# Charge and shape at a site on elongation factor P hydroxylase

How does a small protein grip a surface where acidic, basic and aromatic side chains lie close together? Burying a charge costs hydration, and a partner must repay that cost while also fitting the greasy patches nearby. Elongation factor P hydroxylase poses this problem along a loop and its flanking helices.

Target sequence: MHQIADLISIFDSVFYQSHNTRLVKGDDEPIYLPANKTHGFNQIVFAHGFYASALHEIAHWLVAGNKRRELEDYGYWYCPDGRDKHQQAEFENVEIKPQAIEWLLSTAAGFDFNVSVDNLNGEQTCRFDFQARVHQQVLILLEQGVNARTHALLKALSDFYKTPWPLTAQQFNWHHPQELQNAV

Starting minibinder, 68 residues: MDVLEGFKEMVRRRRNGEPPLPKSVLRRLLRDVKRKIKEAEASGGDDAEDLLDLYENFKAKFWFTLNR

Predicted structure:
């Protein structure tokens, strides 16, 4: 049902001419590459050919401002020994908006969404607390609107996959597991 | 060196296995961007959101070097 070739084609139809930007399947490492002398277009390179990986990198691109889109951006600023508490907080702060956009994209494509916390040593409640923040951001974006690039891609995905349009809050019904326990 | 040049230099050093820029340099770059954000907000310019995006992502990516 979800073919990478379809996602690449949809992305091209929206952004190749308008933004000189293409979605490109890579190997093991995601990277954003601005146009240069070798390639006359910007490249969002996603790893492993996974549909979820492509949506993740697209979401970051949709959030990125003009100045960040001038920069090569390797996804290799990892902490080999895991993040400490302050590093994890900084990571989560910059991930809320992109993962909210990723959730919107996934829903428009009829694809299952899962948050990425990128710190496997965290407690289970930390993962759910992060998803709650992402969920609140989704509700904010539905109320206030998304930027033009995001709107254009959401519409193109919805048209191709024949999902409901416009997106509504009911498509994002999620509850923190601890809230369900405490509501007894 | 401005923050865009700093970001490019950090990427180049990482790619080549070189040590990162000194934390004093990174902190100065962050202060300079923060100042520019305030100036853009005061003048009502469009640039503030773009600079804030750059600032937050620079800080998040290089937090370890800044605060080790």
């Amino acid at each position: 049902m979800h073919q990478i070739a379809d996602l690449i084609s949809i992305f091209d139809s929206v952004f190749y001419q308008s933004h000189n930007t293409r979605l490109v399947k890579g190997d093991d490492e995601p990277i954003y590459l601005p146009a240069n002398k070798t390639h006359g277009f910007n490249q969002i390179v996603f790893a492993h050919g996974f549909y979820a990986s492509a949506l993740h990198e697209i979401a970051h691109w949709l959030v990125a401002g003009n100045k960040r889109r001038e920069l090569e951006d390797y996804g290799y600023w990892y902490c080999p020994d895991g993040r400490d508490k302050h590093q994890q907080a900084e990571f989560e702060n910059v991930e809320i908006k992109p993962q909210a956009i990723e959730w919107l994209l996934s829903t428009a494509a009829g694809f299952d969404f899962n948050v990425s916390v990128d710190n496997l040593n965290g407690e289970q409640t930390c993962r759910f607390d992060f998803q709650a923040r992402v969920h609140q951001q989704v509700l904010i974006l539905l109320e206030q609107g998304v930027n033009a690039r995001t709107h254009a891609l959401l519409k193109a995905l919805s048209d191709f996959y024949k999902t409901p349009w416009p997106l509504t809050a009911q498509q994002f019904n999620w509850h923190h597991p601890q809230e369900l326990q405490n509501a007894v | 060196m401005d923050v865009l040049e700093g970001f490019k230099e950090m990427v180049r050093r990482r790619r080549n296995g070189e040590p990162p820029l000194p934390k004093s340099v990174l902190r100065r770059l962050l202060r300079d961007v923060k100042r520019k954000i305030k100036e853009a907000e005061a003048s009502g310019g469009d640039d503030a959101e773009d600079l804030l995006d750059l600032y937050e992502n620079f800080k998040a990516k290089f937090w370890f070097t800044l605060n080790r």

The binder meets the site with its first and third helices. All structures and outcomes here come from a model's predictions, and none has been measured. Each trial mutates the binder and is compared with the current lead, initially the starting design.

## Trial 1: V11T

Binder Val11, in helix 1, rests against target Tyr74. What happens when one of its methyl groups becomes a hydroxyl?

Prediction: Computed binding goes up, and V11T enters the current lead. Thr11 keeps the Tyr74 contact and hydrogen-bonds to the backbone of target Glu72. It probably preserves valine's fit while satisfying a polar group on the loop.

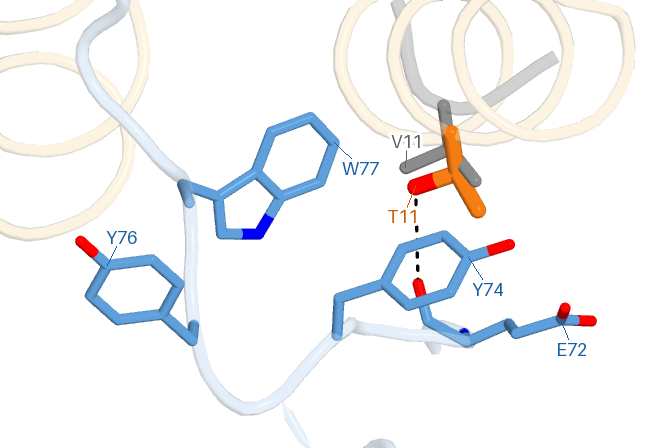
V11T near target Glu72, Tyr74, Tyr76 and Trp77, with the old side chain gray, the new one orange and target residues blue. Here and below, any dashes link polar atoms that lie close in one sampled model; the text counts only contacts that most of the models share.

## Trial 2: K59R

In helix 3, binder Lys59 only grazes target Glu90. Does arginine's broader charged group make a difference?

Prediction: The calculation has no real preference, so Lys59 stays. Arg59 forms a salt bridge with Glu90, but the pairing may only just repay the water it displaces.

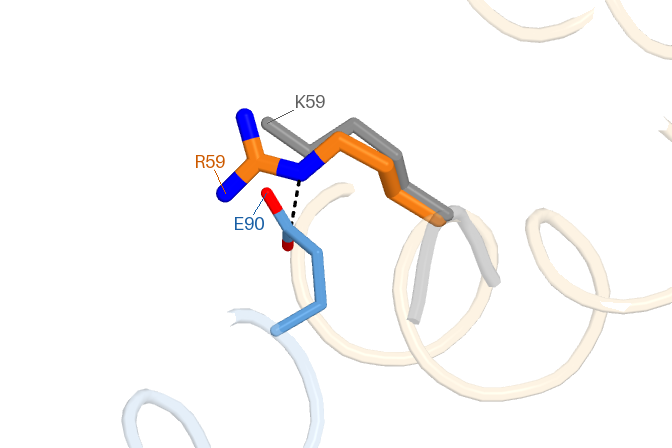
K59R beside target Glu90.

## Trial 3: D53L and E56Q

Both positions are in helix 3. Binder Asp53 hydrogen-bonds to the backbone of target Gly65 and salt-bridges target Arg68, while binder Glu56 sits near the like charge of target Glu90. What follows from removing both acids?

Prediction: The pair is predicted to stabilize the complex, and both mutations carry forward. Leu53 merely brushes target Val63 and Gly65, and Gln56 has no lasting contact. The binder shifts, bringing its Arg14, Asn57 and Phe58 into new contacts with target Gly75, Asp73 and Leu71, respectively, while Thr11 loses its hydrogen bond. Relief of repulsion is plausible, but this trial cannot separate the mutations.

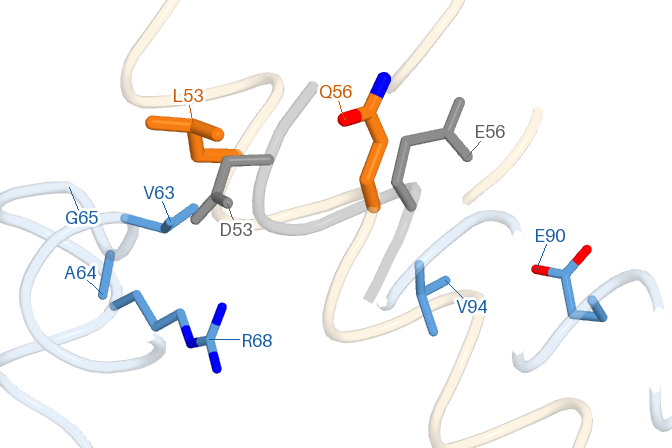
D53L and E56Q with target Val63, Ala64, Gly65, Arg68, Glu90 and Val94.

## Trial 4: F7Y and D50L

Binder Phe7, in helix 1, lies against target Leu71 and Asp73. Binder Asp50, in helix 3, hydrogen-bonds to the backbone of target Asn66 and Lys67. How does the site respond to an added hydroxyl and an acid turned hydrocarbon?

Prediction: A large predicted loss leaves the current lead unchanged. The model cannot place this binder reliably, so no new contacts can be read. Leucine's side chain cannot make Asp50's hydrogen bonds, though the tyrosine could also be responsible.

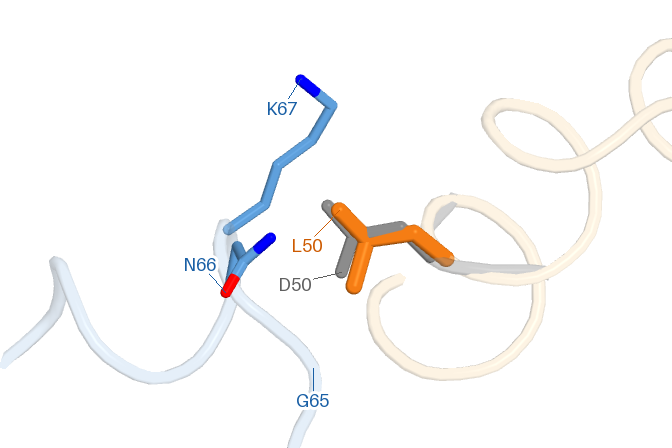
D50L near target Gly65, Asn66 and Lys67, with the variant laid onto the earlier design's pose.

## Trial 5: L53M

Binder Leu53 makes only glancing contact with target Val63 and Gly65. What does a longer, more flexible side chain do here?

Prediction: The variant is expected to be a weaker binder and is set aside. Met53 settles against Val63, but binder Thr65 loses its hold on target Trp77. The extra hydrophobic contact apparently does not offset changes farther along the interface.

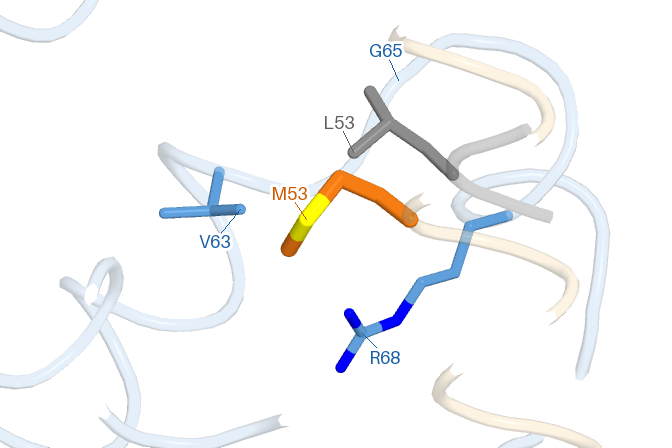
L53M with target Val63, Gly65 and Arg68.

## Trial 6: D50E and L53K

Binder Asp50 holds the backbone of target Asn66 and Lys67, and binder Leu53 skims target Val63 and Gly65. What if the acid grows longer and the leucine becomes a base?

Prediction: Computed binding goes down, and neither mutation is kept. Glu50 retains the bond to Asn66 but loses Lys67, while Lys53 scarcely engages the target. Poor acid geometry or a positive charge near target Arg68 could each contribute.

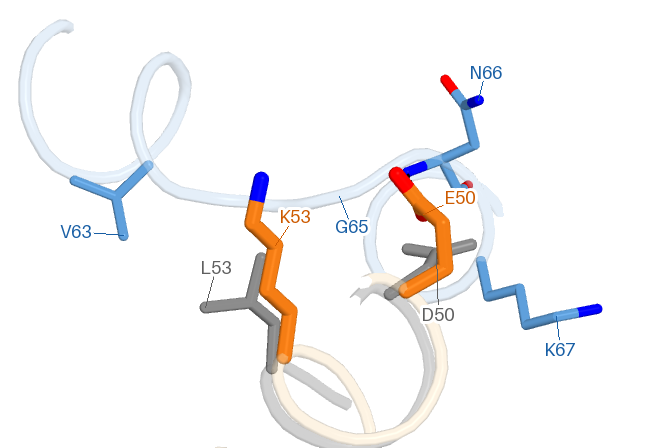
D50E and L53K with target Val63, Gly65, Asn66 and Lys67.

## Trial 7: F7R

The ring of binder Phe7 covers target Leu71 and Asp73. How does a cation compare beside that acid?

Prediction: F7R is strongly disfavored by the calculation, so Phe7 remains. Arg7 salt-bridges Asp73 and hydrogen-bonds to the backbone of target Glu72, but gives up Leu71. Covering that leucine seems to be worth more than the new polar bonds.

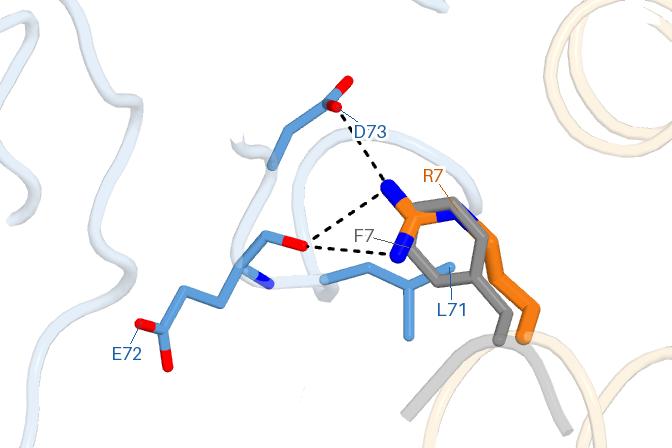
F7R with target Leu71, Glu72 and Asp73.

## Trial 8: R14M and L53M

Binder Arg14, in helix 1, salt-bridges target Glu29, lies along Tyr74 and Trp77, and hydrogen-bonds to the Gly75 backbone. Binder Leu53 still just reaches target Val63 and Gly65. What do methionines at both positions bring?

Prediction: They are predicted to destabilize the complex greatly and are dropped. Met14 keeps only Tyr74, and Met53 again meets Val63. L53M alone gives a smaller predicted loss, suggesting that R14M adds a cost in this combination.

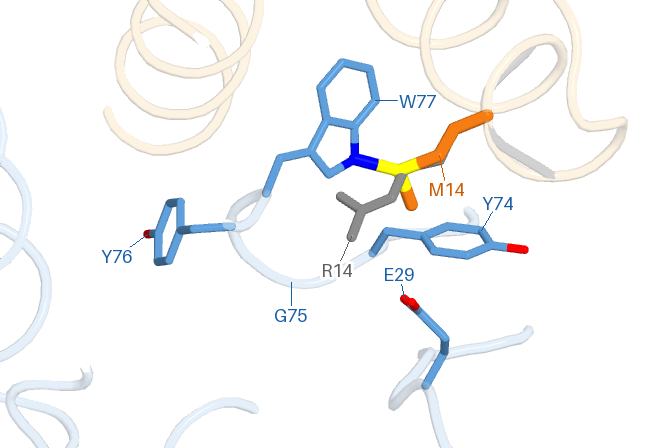
R14M with target Glu29, Tyr74, Gly75, Tyr76 and Trp77.

## Trial 9: L53D

Binder Leu53 sits at the fringe of target Val63 and Gly65. With Gln56 now in place, what does returning to aspartate do?

Prediction: The result is a predicted gain and becomes the current lead. Asp53 contacts target Ala64 and recovers the Gly65 backbone bond and the salt bridge to target Arg68, which binder Asn57 also hydrogen-bonds again. A short acid appears to suit this spot better than a hydrocarbon. This design differs from that of trial 1 only by E56Q, so that mutation accounts for the predicted advantage between them, probably by easing repulsion with target Glu90.

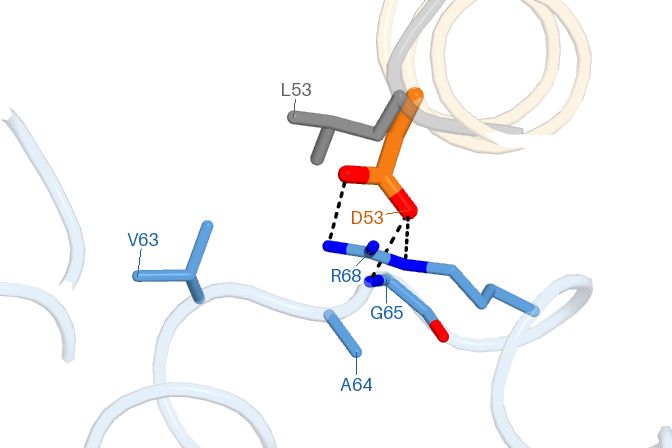
L53D with target Val63, Ala64, Gly65 and Arg68.

## Trial 10: R14V

Binder Arg14 reaches target Glu29, Tyr74, Gly75 and Trp77. What happens with a short, branched hydrocarbon instead?

Prediction: Computed binding is essentially unchanged, and Arg14 stays. Val14 loses the polar bonds but touches Tyr74 and target Tyr78, which binder Met10 and Pro20 now also meet. This new hydrophobic patch may compensate.

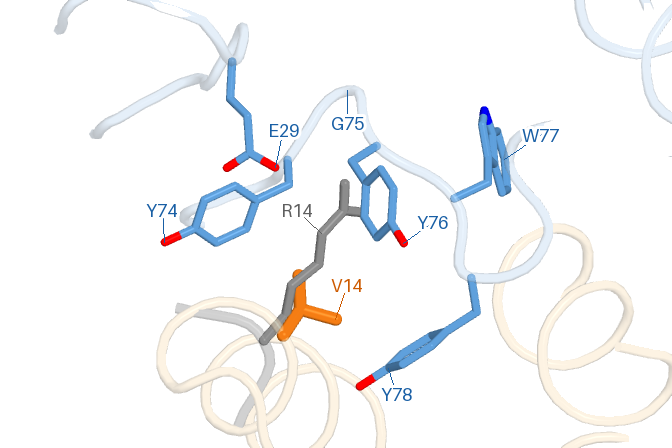
R14V with target Glu29, Tyr74, Gly75, Tyr76, Trp77 and Tyr78.

## Trial 11: A60S

Binder Ala60, in helix 3, sits against target Tyr76. Does adding a hydroxyl matter?

Prediction: No clear gain or loss is predicted, so Ala60 is retained. Ser60 leaves Tyr76 and lightly brushes target Glu90 and Val94, while binder Thr65 parts from target Trp77. Either small side chain seems acceptable.

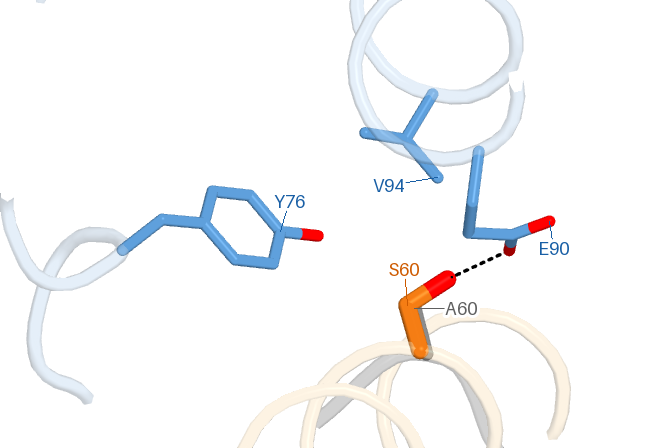
A60S with target Tyr76, Glu90 and Val94.

## Trial 12: R68F

The binder's own Arg68, in the loop ending its chain, leans on target Trp77. How does an aromatic ring fare as the tryptophan's neighbor?

Prediction: The variant is expected to be a much weaker binder and is not adopted. Phe68 finds no stable partner. The salt bridge from binder Arg14 to target Glu29 also disappears, as does the bond from binder Asn57 to target Arg68. The binder's arginine may steady the pose through a cation–aromatic attraction, though the contacts do not establish this.

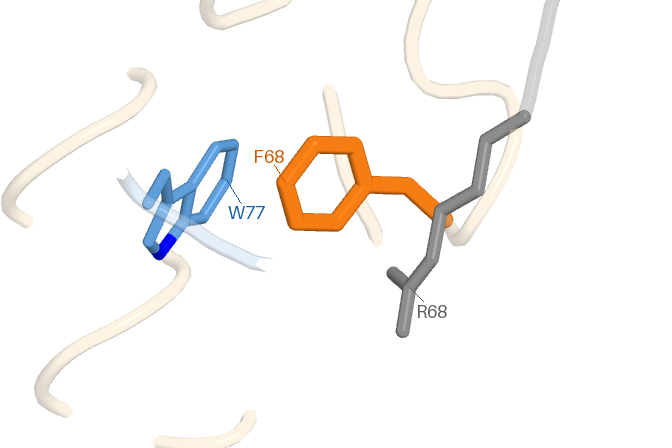
R68F near target Trp77, with the old binder laid onto the new pose.

## Trial 13: R15I

Binder Arg15, in helix 1, salt-bridges target Glu72 and touches Tyr74. What does exchanging its charge for a branched hydrocarbon do?

Prediction: The calculation rates the two about equally, and Arg15 remains. Ile15 contacts Glu72 and target Ile31, on a strand, perhaps trading the salt bridge for hydrophobic contact of similar value.

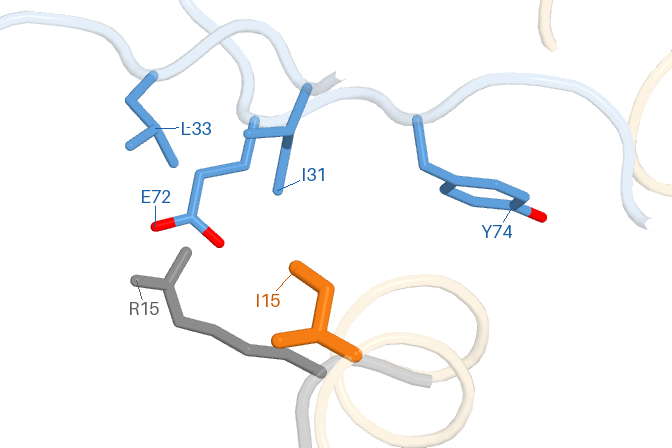
R15I with target Ile31, Leu33, Glu72 and Tyr74.

## Trial 14: R14S

Binder Arg14 spans target Glu29, Tyr74, Gly75 and Trp77. How does a small polar residue do in its place?

Prediction: R14S is disfavored by the calculation and left out. Ser14 makes no persistent contact, and binder Phe64 loses target Tyr76 and Phe91. Valine finds a new partner in Tyr78, whereas serine and methionine do not, which may explain why only valine matches arginine.

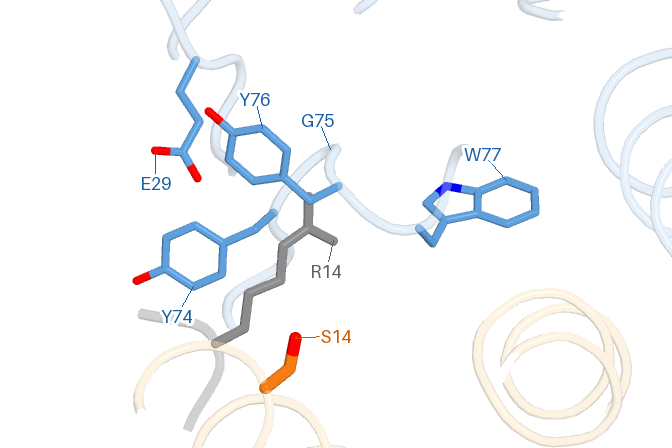
R14S with target Glu29, Tyr74, Gly75, Tyr76 and Trp77.

## Trial 15: N57H and A60S

In helix 3, binder Asn57 hydrogen-bonds to target Arg68 and Asp73, and binder Ala60 touches target Tyr76. What results from an imidazole at one position and a hydroxyl at the other?

Prediction: Computed binding goes down sharply, so the current lead stands. His57 keeps both hydrogen bonds and Ser60 meets target Val94, although binder Asp50 loses its bond to target Lys67. A60S alone is about neutral, pointing to the bulkier histidine or the combination. The contacts do not explain so large a drop.

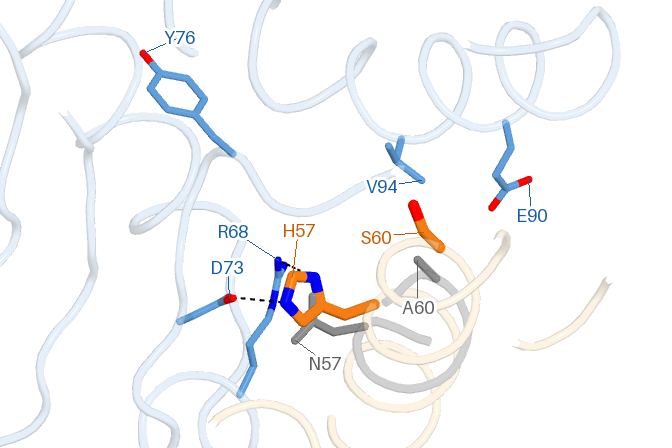
N57H and A60S with target Arg68, Asp73, Tyr76, Glu90 and Val94.

## Trial 16: L4I

Binder Leu4, early in helix 1, touches target Leu71. Does moving its branch point matter?

Prediction: The complex is predicted to be about as stable as before, and Leu4 is kept. Ile4 slips out of regular contact, suggesting that this position contributes little.

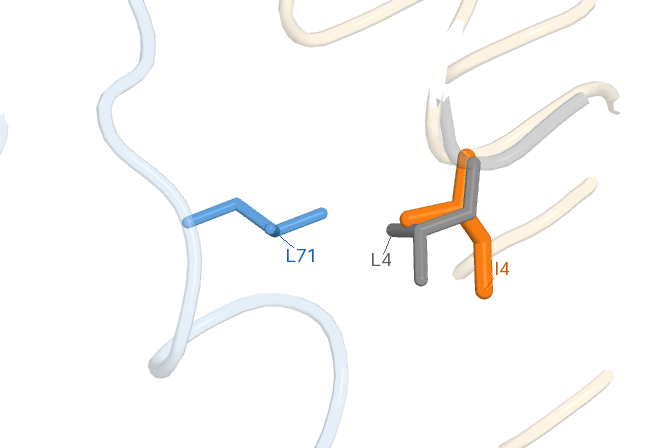
L4I beside target Leu71.

## What the predictions favor

The best design is that of trial 9. It carries V11T and E56Q and is expected to be a much stronger binder than the start, with a confidently modelled interface.

Final sequence: MDVLEGFKEMTRRRRNGEPPLPKSVLRRLLRDVKRKIKEAEASGGDDAEDLLDLYQNFKAKFWFTLNR

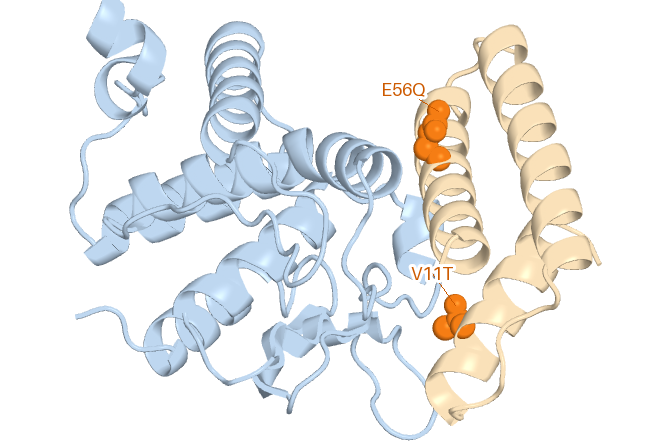
The final complex, with the target pale blue, the binder pale orange and the side chains that differ from the start as orange spheres.

On helix 1, the predictions favor Phe7 over target Leu71 and a small, hydroxyl-bearing Thr11 beside target Glu72 and Tyr74. Binder position 14 needs to engage the aromatic loop, through arginine's reach or valine's contact with target Tyr78. Binder positions 4 and 15 tolerate isoleucine.

On helix 3, they favor short acids at binder positions 50 and 53, facing the target backbone from Gly65 to Lys67 and target Arg68, though position 50 is tested only in pairs. They also favor compact Asn57 between target Arg68 and Asp73, and neutral Gln56 in place of an acid near target Glu90. Binder Trp63 and Phe64 cover the target helix around Glu90 but are untested, and the binder's terminal arginine is best left against target Trp77.

The predictions argue against trading binder Phe7 for a charge, putting a hydrophobic residue at 53, leaving 14 without a partner or placing phenylalanine at 68. A new salt bridge alone is no assurance of a predicted gain.